The target is a MarR family transcriptional regulator from Actinomycetota, or possibly one domain of it.

Target sequence: MAAKTTIRVARVYDEPRAEDGQRILVDRVWPRGFRKNDPRVGRWFKDAAPSRELRSWYDHRPERFDEFVARYKDELASPQGAAALEELRELTRGAKTVTLVTATRDVDGSQAAVLAELLASR

The binder was a helical minibinder of 82 residues.

Starting sequence: NDEEDEAEDAATEEEYANPEGLTPEERLTYRLFYRALRPVKRFLRRLRRAGILSEQQTLRLRFIARRIIYRIVRRFVRRLFQ

Here is the predicted structure of the unmutated complex.
Amino acid sequence: MAAKTTIRVARVYDEPRAEDGQRILVDRVWPRGFRKNDPRVGRWFKDAAPSRELRSWYDHRPERFDEFVARYKDELASPQGAAALEELRELTRGAKTVTLVTATRDVDGSQAAVLAELLASR
Amino acid sequence: NDEEDEAEDAATEEEYANPEGLTPEERLTYRLFYRALRPVKRFLRRLRRAGILSEQQTLRLRFIARRIIYRIVRRFVRRLFQ
Repeated sequence: MAAKTTIRVARVYDEPRAEDGQRILVDRVWPRGFRKNDPRVGRWFKDAAPSRELRSWYDHRPERFDEFVARYKDELASPQGAAALEELRELTRGAKTVTLVTATRDVDGSQAAVLAELLASR
Repeated sequence: NDEEDEAEDAATEEEYANPEGLTPEERLTYRLFYRALRPVKRFLRRLRRAGILSEQQTLRLRFIARRIIYRIVRRFVRRLFQ
């Protein structure tokens, strides 16, 4: 039985730590101020990001977080979303630790937190 | 580590407490929300570092705390603006 991967979340702008393991950027848009090969990103995986419409509606407003989570999980349950989520799981296979990173300042209110919970709950 | 945690928490509070375009009620709500969330997140980080909580348990508890704290702060601020 394969060892379970530890899933963490962090801001992409935070200095990488050894405990981060594999860093995967889960934003749809590349972080402002980053060069293309910036080592803080690691790998860019945008296919599981929330739709532009959902992200714009949510706008990281704390009062919308519960509904954002529900609607985002609905998007991830669609055929396209489920395929993206499975691809993300494949990217993490065999890694001891993966850190999902986002440019969002409120990481715990972002898609990275939702994805991390989904990846960890298997 | 306490100093690092305080610096990160303070920076986050400053960034969210003063966004443009918020009504006075929204501004107070967001400021109090992030300020109240900070010590809870710090406590959870300490429990994780001590091995009492796993990474997954910490993530889940931060998610729960966020919901509860927002609800409490929102209700408190609404009473002030009635």

The site on the target centres on a charged loop carrying R105, D106 and D108, and a neighbouring helix that mixes nonpolar P62, F65 and V69 with acidic E63 and D66. It extends to a strand around R8 and a second helix around A116. The starting binder met this surface with residues from all three of its helices.

Each mutant was made from, and compared with, the best design so far, called the baseline. Every structure and outcome here reflects a computational prediction of the interface, not a laboratory measurement.

## Mutant 1: Y16E

Predicted affinity following Y16E turned out about unchanged. In binder helix 1, Y16 had rested against target R105 and D106 and hydrogen-bonded to their backbone. Glutamate only grazed target T104, while binder P19 gained a contact with target D59. The tyrosine's contacts seemed dispensable in this setting, and the starting design remained the baseline.

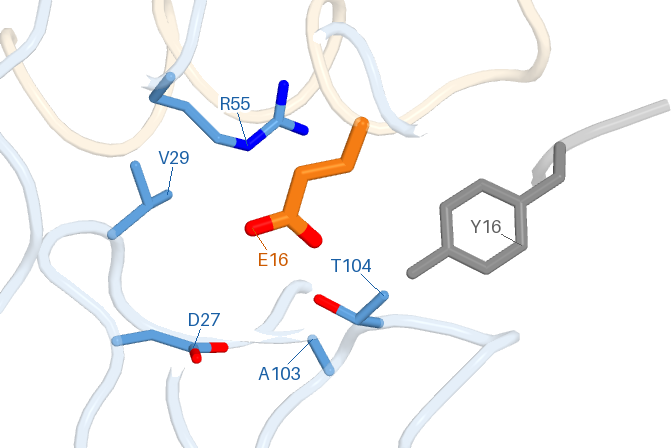
Y16E near target R55, A103 and T104, with the old binder laid onto the new pose, the old side chain gray, the new one orange and target residues blue. Only one of the repeated predictions is pictured each time, with dashes for its possible hydrogen bonds; a bond that most other predictions lack is treated as absent in the text.

## Mutant 2: Q56K and R66I

The binder with Q56K and R66I was expected to bind far less avidly than the baseline. In binder helix 3, Q56 had touched target A120, while R66 had formed a salt bridge with target D106 and lain against F65, D108 and G109. The mutant could not be placed reliably on the target. Losing the well-connected arginine was the likelier cause, although this pair could not establish that.

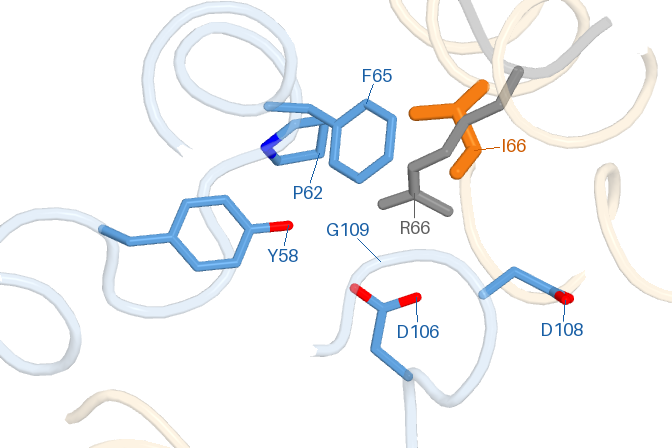
R66I among target P62, F65, D106, D108 and G109.

## Mutant 3: K41R and R62E

The complex bearing K41R and R62E was predicted to be much looser than the baseline's. Binder K41 and R62 had both formed salt bridges with target D108, and no dependable pose emerged after the change. K41R kept its charge, whereas R62E put an acid beside an acid, making repulsion a plausible explanation.

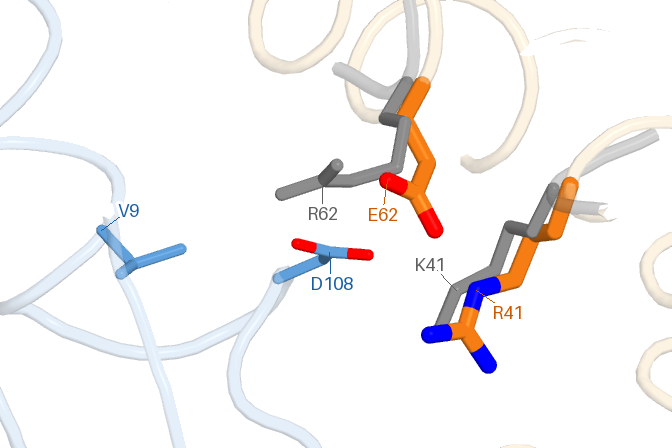
R62E and K41R laid onto the earlier design's pose, with target V9 and D108.

## Mutant 4: Y34G

As a result of Y34G, computed affinity decreased. From binder helix 2, Y34 had packed against target P62 and D106 and hydrogen-bonded to D106, spanning the site's helix and loop. Glycine made no lasting contact, and the salt bridge from binder E26 to target R61 also disappeared. Glycine's flexibility may additionally have unsettled the binder helix.

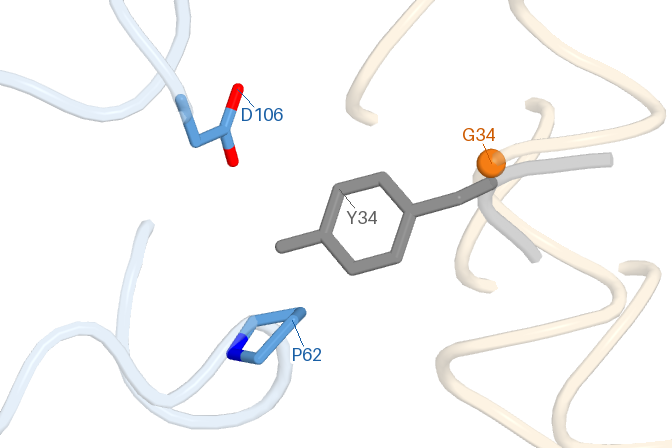
Y34G beside target P62 and D106.

## Mutant 5: Y34R

Modelled affinity following Y34R came out lower. Arginine kept none of the tyrosine's contacts, and binder E26 again lost target R61, although binder Y16 gained a hydrogen bond to target D106. Since both a tiny residue and a long, helix-friendly one fell short, the position probably depended on the fit of tyrosine's ring and hydroxyl.

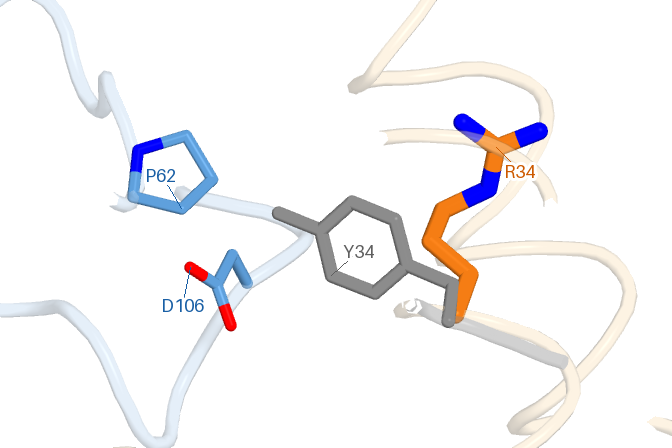
Y34R beside target P62 and D106.

## Mutant 6: E8D and R49A

With E8D and R49A, the binder was expected to bind about as avidly as the baseline. Neither binder position, in helices 1 and 2 respectively, had a steady contact with the target before or after. Shortening one side chain and removing the other's charge apparently mattered little, and neither mutation was kept.

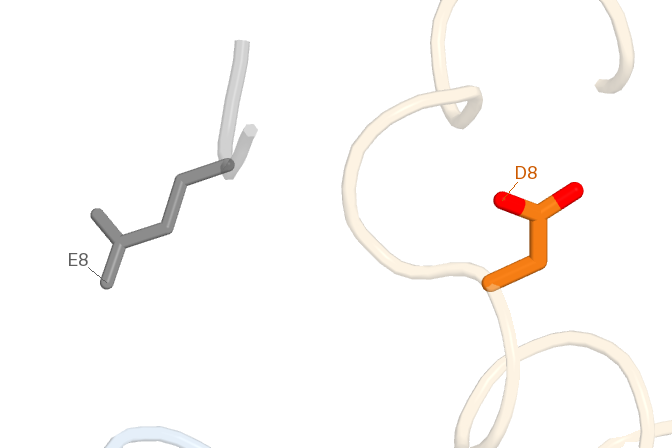
E8D, with the old binder laid onto the new pose and no target residue near enough to draw.

## Mutant 7: R62E and R66Y

The complex carrying R62E and R66Y was modelled as far looser than the baseline's. The two binder arginines had paired with target D108 and D106, respectively, and without them no trustworthy pose was found. Helix 3 had probably lost its charge match with the target loop, but the cost could not be divided between the mutations.

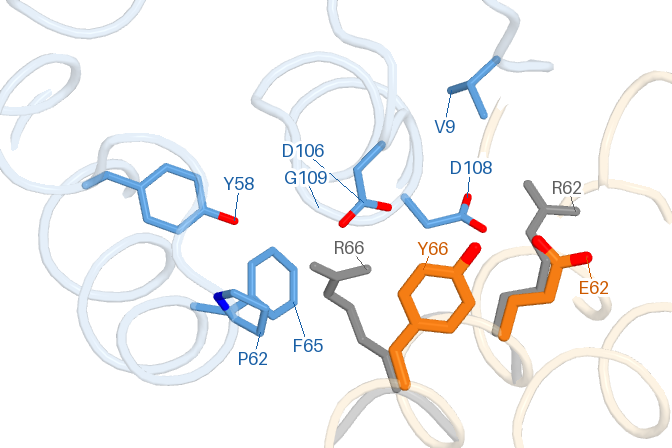
R66Y and R62E laid onto the earlier design's pose, with target V9, P62, F65, D106 and D108.

## Mutant 8: E15H

After E15H, predicted affinity held. Binder E15, in helix 1, had both leaned against target R105 and formed a salt bridge with it. Histidine preserved only the packing, which suggested that this charge pair added little, as is common when water competes for the charges. The baseline kept E15.

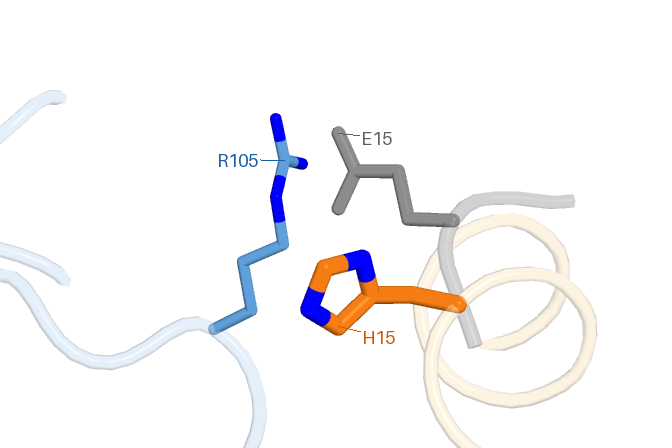
E15H next to target R105.

## Mutant 9: Y16A

Computed affinity following Y16A was essentially unchanged. Alanine gave up the tyrosine's hold on target R105 and D106, and binder L59, F63 and R66 lost contacts with target V9, V69 and G109, respectively. The contacts did not explain why these losses were tolerated, but the result agreed with Y16E. The baseline stayed as it was.

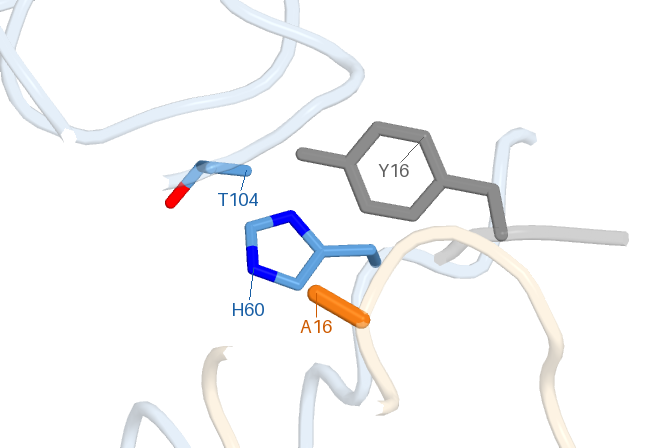
Y16A near target H60 and T104, with the old binder laid onto the new pose.

## Mutant 10: R66S

The binder with R66S was predicted to bind far less avidly than the baseline. No convincing pose remained, and this time a single mutation was responsible. Serine is short and uncharged, so it presumably could neither pair with target D106 nor fill the space beside target F65, D108 and G109. Binder R66 thus looked like an anchor.

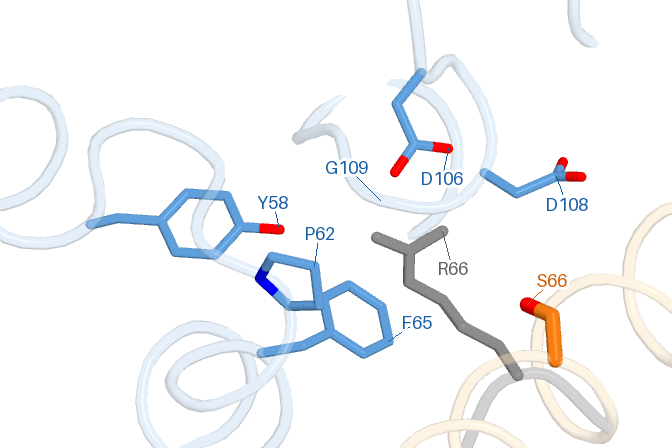
R66S laid onto the earlier design's pose, with target F65, D106, D108 and G109.

## Mutant 11: E26W and R66K

With E26W and R66K, the complex was expected to be much looser than the baseline's. Its arrangement was too uncertain to read contacts from. Tryptophan could not reproduce the salt bridge from binder E26 to target R61, and lysine, though positive, lacks arginine's broad hydrogen-bonding tip. Charge alone may have been insufficient at binder position 66, but E26W clouded that inference.

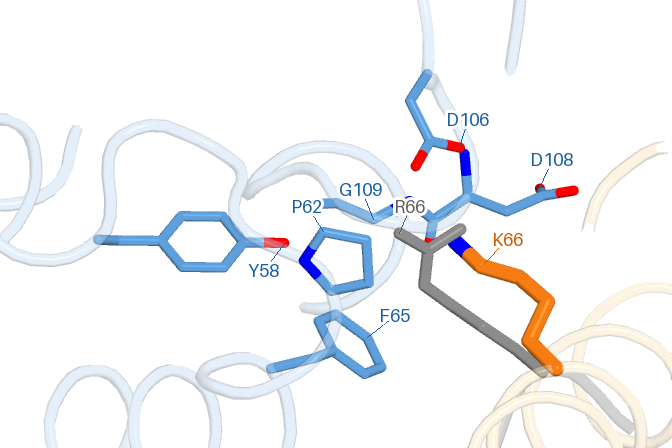
R66K laid onto the earlier design's pose, with target F65, D106, D108 and G109.

## Mutant 12: F63M

As a result of F63M, predicted affinity increased greatly. In binder helix 3, phenylalanine had lain against target F65 and V69. Methionine kept F65 but reached target A113 and E117, and the pose shifted. Binder L59 exchanged target V9 for E117, binder Y70 gained a hydrogen bond to target E63, and binder K41 lost its salt bridge to target D108.

A flexible nonpolar chain probably fitted between the two target helices better than a rigid ring, letting the whole binder settle differently. This mutant became the baseline.

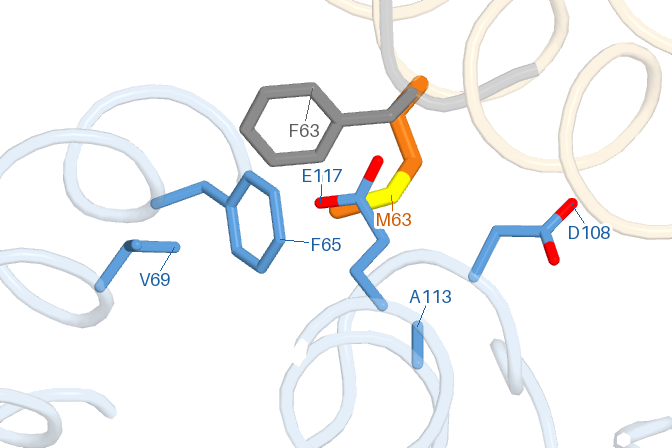
F63M among target F65, V69, A113 and E117.

## Mutant 13: P19R and F33M

Modelled affinity following P19R and F33M turned out higher. In a binder loop, P19 had rested on target D59 and R61; arginine instead formed a salt bridge with D59 and hydrogen-bonded to its backbone. Binder M33 touched target P62 as F33 had. Elsewhere, binder D5 paired with target R17, binder T12 met target R105 and D106, and binder Y70 lost its hydrogen bond to target E63.

The arginine's charge match was an appealing explanation, but neither mutation was tested alone. Both joined F63M in the baseline.

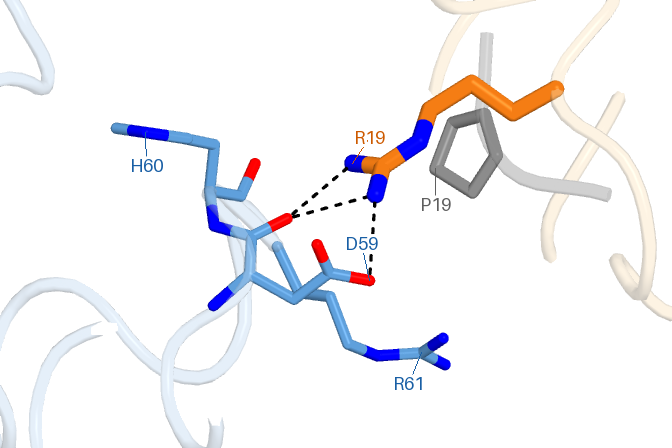
P19R near target D59, H60 and R61, with the old binder laid onto the new pose.

## Mutant 14: R71H

The binder with R71H was expected to bind about as avidly as the baseline. Binder R71, in helix 3, had formed a salt bridge with target D66, which histidine scarcely reached. Binder R67 gained packing against that aspartate, and binder Y16 hydrogen-bonded to the backbone of target H60, perhaps compensating. The mutation was not carried forward.

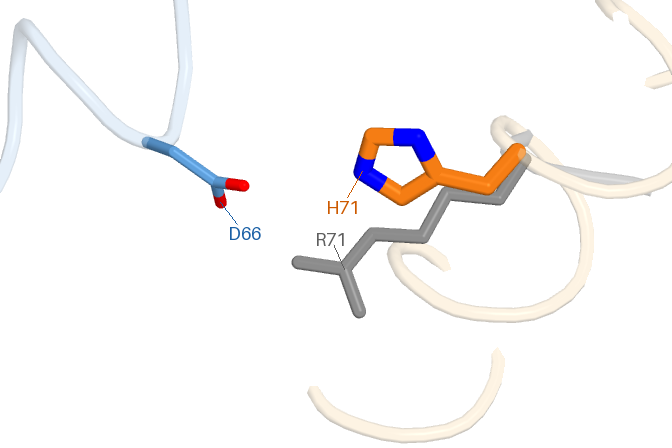
R71H next to target D66.

## Mutant 15: E15A and R71K

The complex bearing E15A and R71K was predicted to be about as tight as the baseline's. Salt bridges to target R105 and D66, respectively, dwindled to glancing contacts. Together with E15H and R71H, this suggested that neither bridge carried much of the interface. The baseline was unchanged.

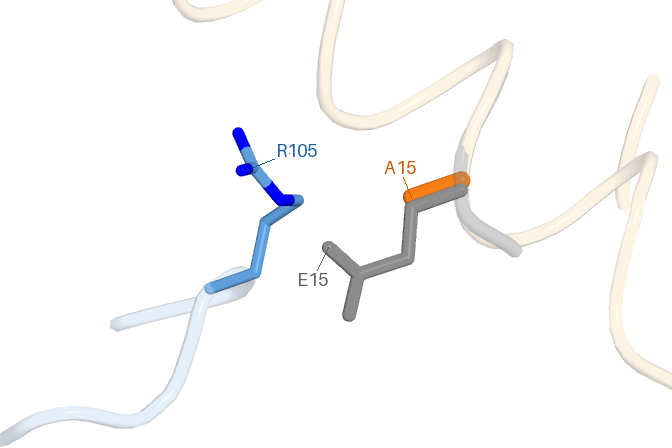
E15A next to target R105.

## Mutant 16: Y16N

As a result of Y16N, computed affinity decreased. In this baseline, binder Y16 had packed against target H60 and D106. Asparagine only brushed D106, and binder R19 came close to the similarly positive target R61. Glutamate and alanine had been tolerated in the starting design, so the ring may have mattered more in its altered surroundings, though an effect peculiar to asparagine remained possible.

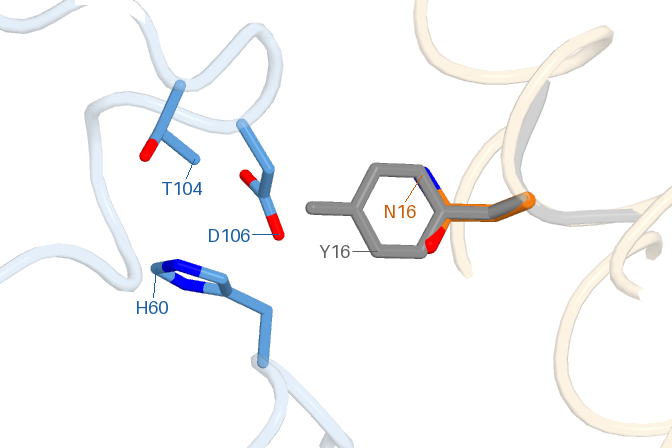
Y16N near target H60, T104 and D106.

## Mutant 17: R66Y

Predicted affinity following R66Y turned out lower. Binder R66 had paired with target D106 and touched D108. Tyrosine hydrogen-bonded to D106 and packed against target P62, F65, D106 and G109. Nearby contacts rearranged, with binder M63 trading target F65 for V114 and binder L59 trading target E117 for A116. Broader packing apparently could not replace arginine's salt bridge, and R66 stayed.

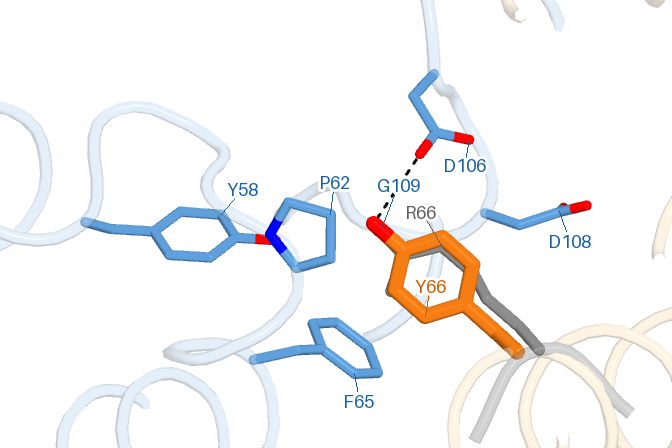
R66Y among target P62, F65, D106, D108 and G109.

## Mutant 18: D5Q and T12Q

With D5Q and T12Q, the binder was expected to bind about as avidly as the baseline. In binder helix 1, Q5 lost the salt bridge to target R17. Binder Q12 kept threonine's packing and added hydrogen bonds to target D106 and the R105 backbone, while binder A11 and Y16 gained contacts with the same loop. Gains and losses may have cancelled, or each been small. Neither mutation was kept.

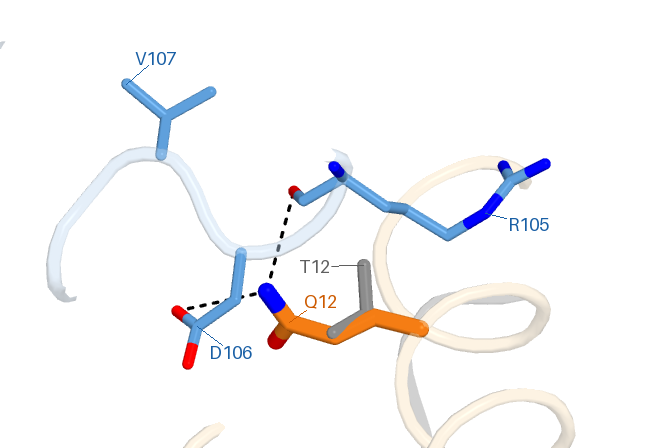
T12Q beside target R105, D106 and V107.

## The best design and the target's preferences

The best design overall was mutant 13, carrying P19R, F33M and F63M, with a predicted affinity far above that of the starting design.

Final sequence: NDEEDEAEDAATEEEYANREGLTPEERLTYRLMYRALRPVKRFLRRLRRAGILSEQQTLRLRMIARRIIYRIVRRFVRRLFQ

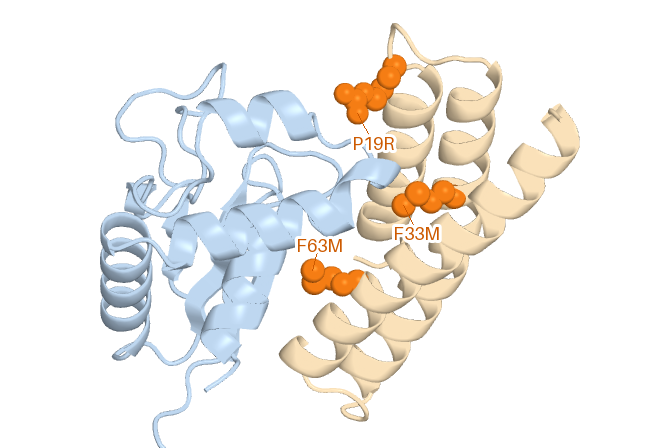
The whole final complex, with the target pale blue, the binder pale orange and the side chains that differ from the start as orange spheres.

The predictions favored a binder that met the target's acidic loop with arginines. The clearest case was binder R66 against target D106; binder R62 against target D108 probably helped, though it was never changed alone. They also favored flexible, nonpolar methionine at binder position 63, against target F65, A113 and E117, and tyrosine at binder position 34, spanning target P62 and D106. Binder R19, facing target D59, and M33, on target P62, were favored as a pair, and in that setting tyrosine was preferred to asparagine at binder position 16.

The salt bridges from binder positions 15 and 71 looked optional. What the predictions argued against was replacing binder R66, removing the ring of binder Y34 and, less certainly, placing an acid opposite target D108.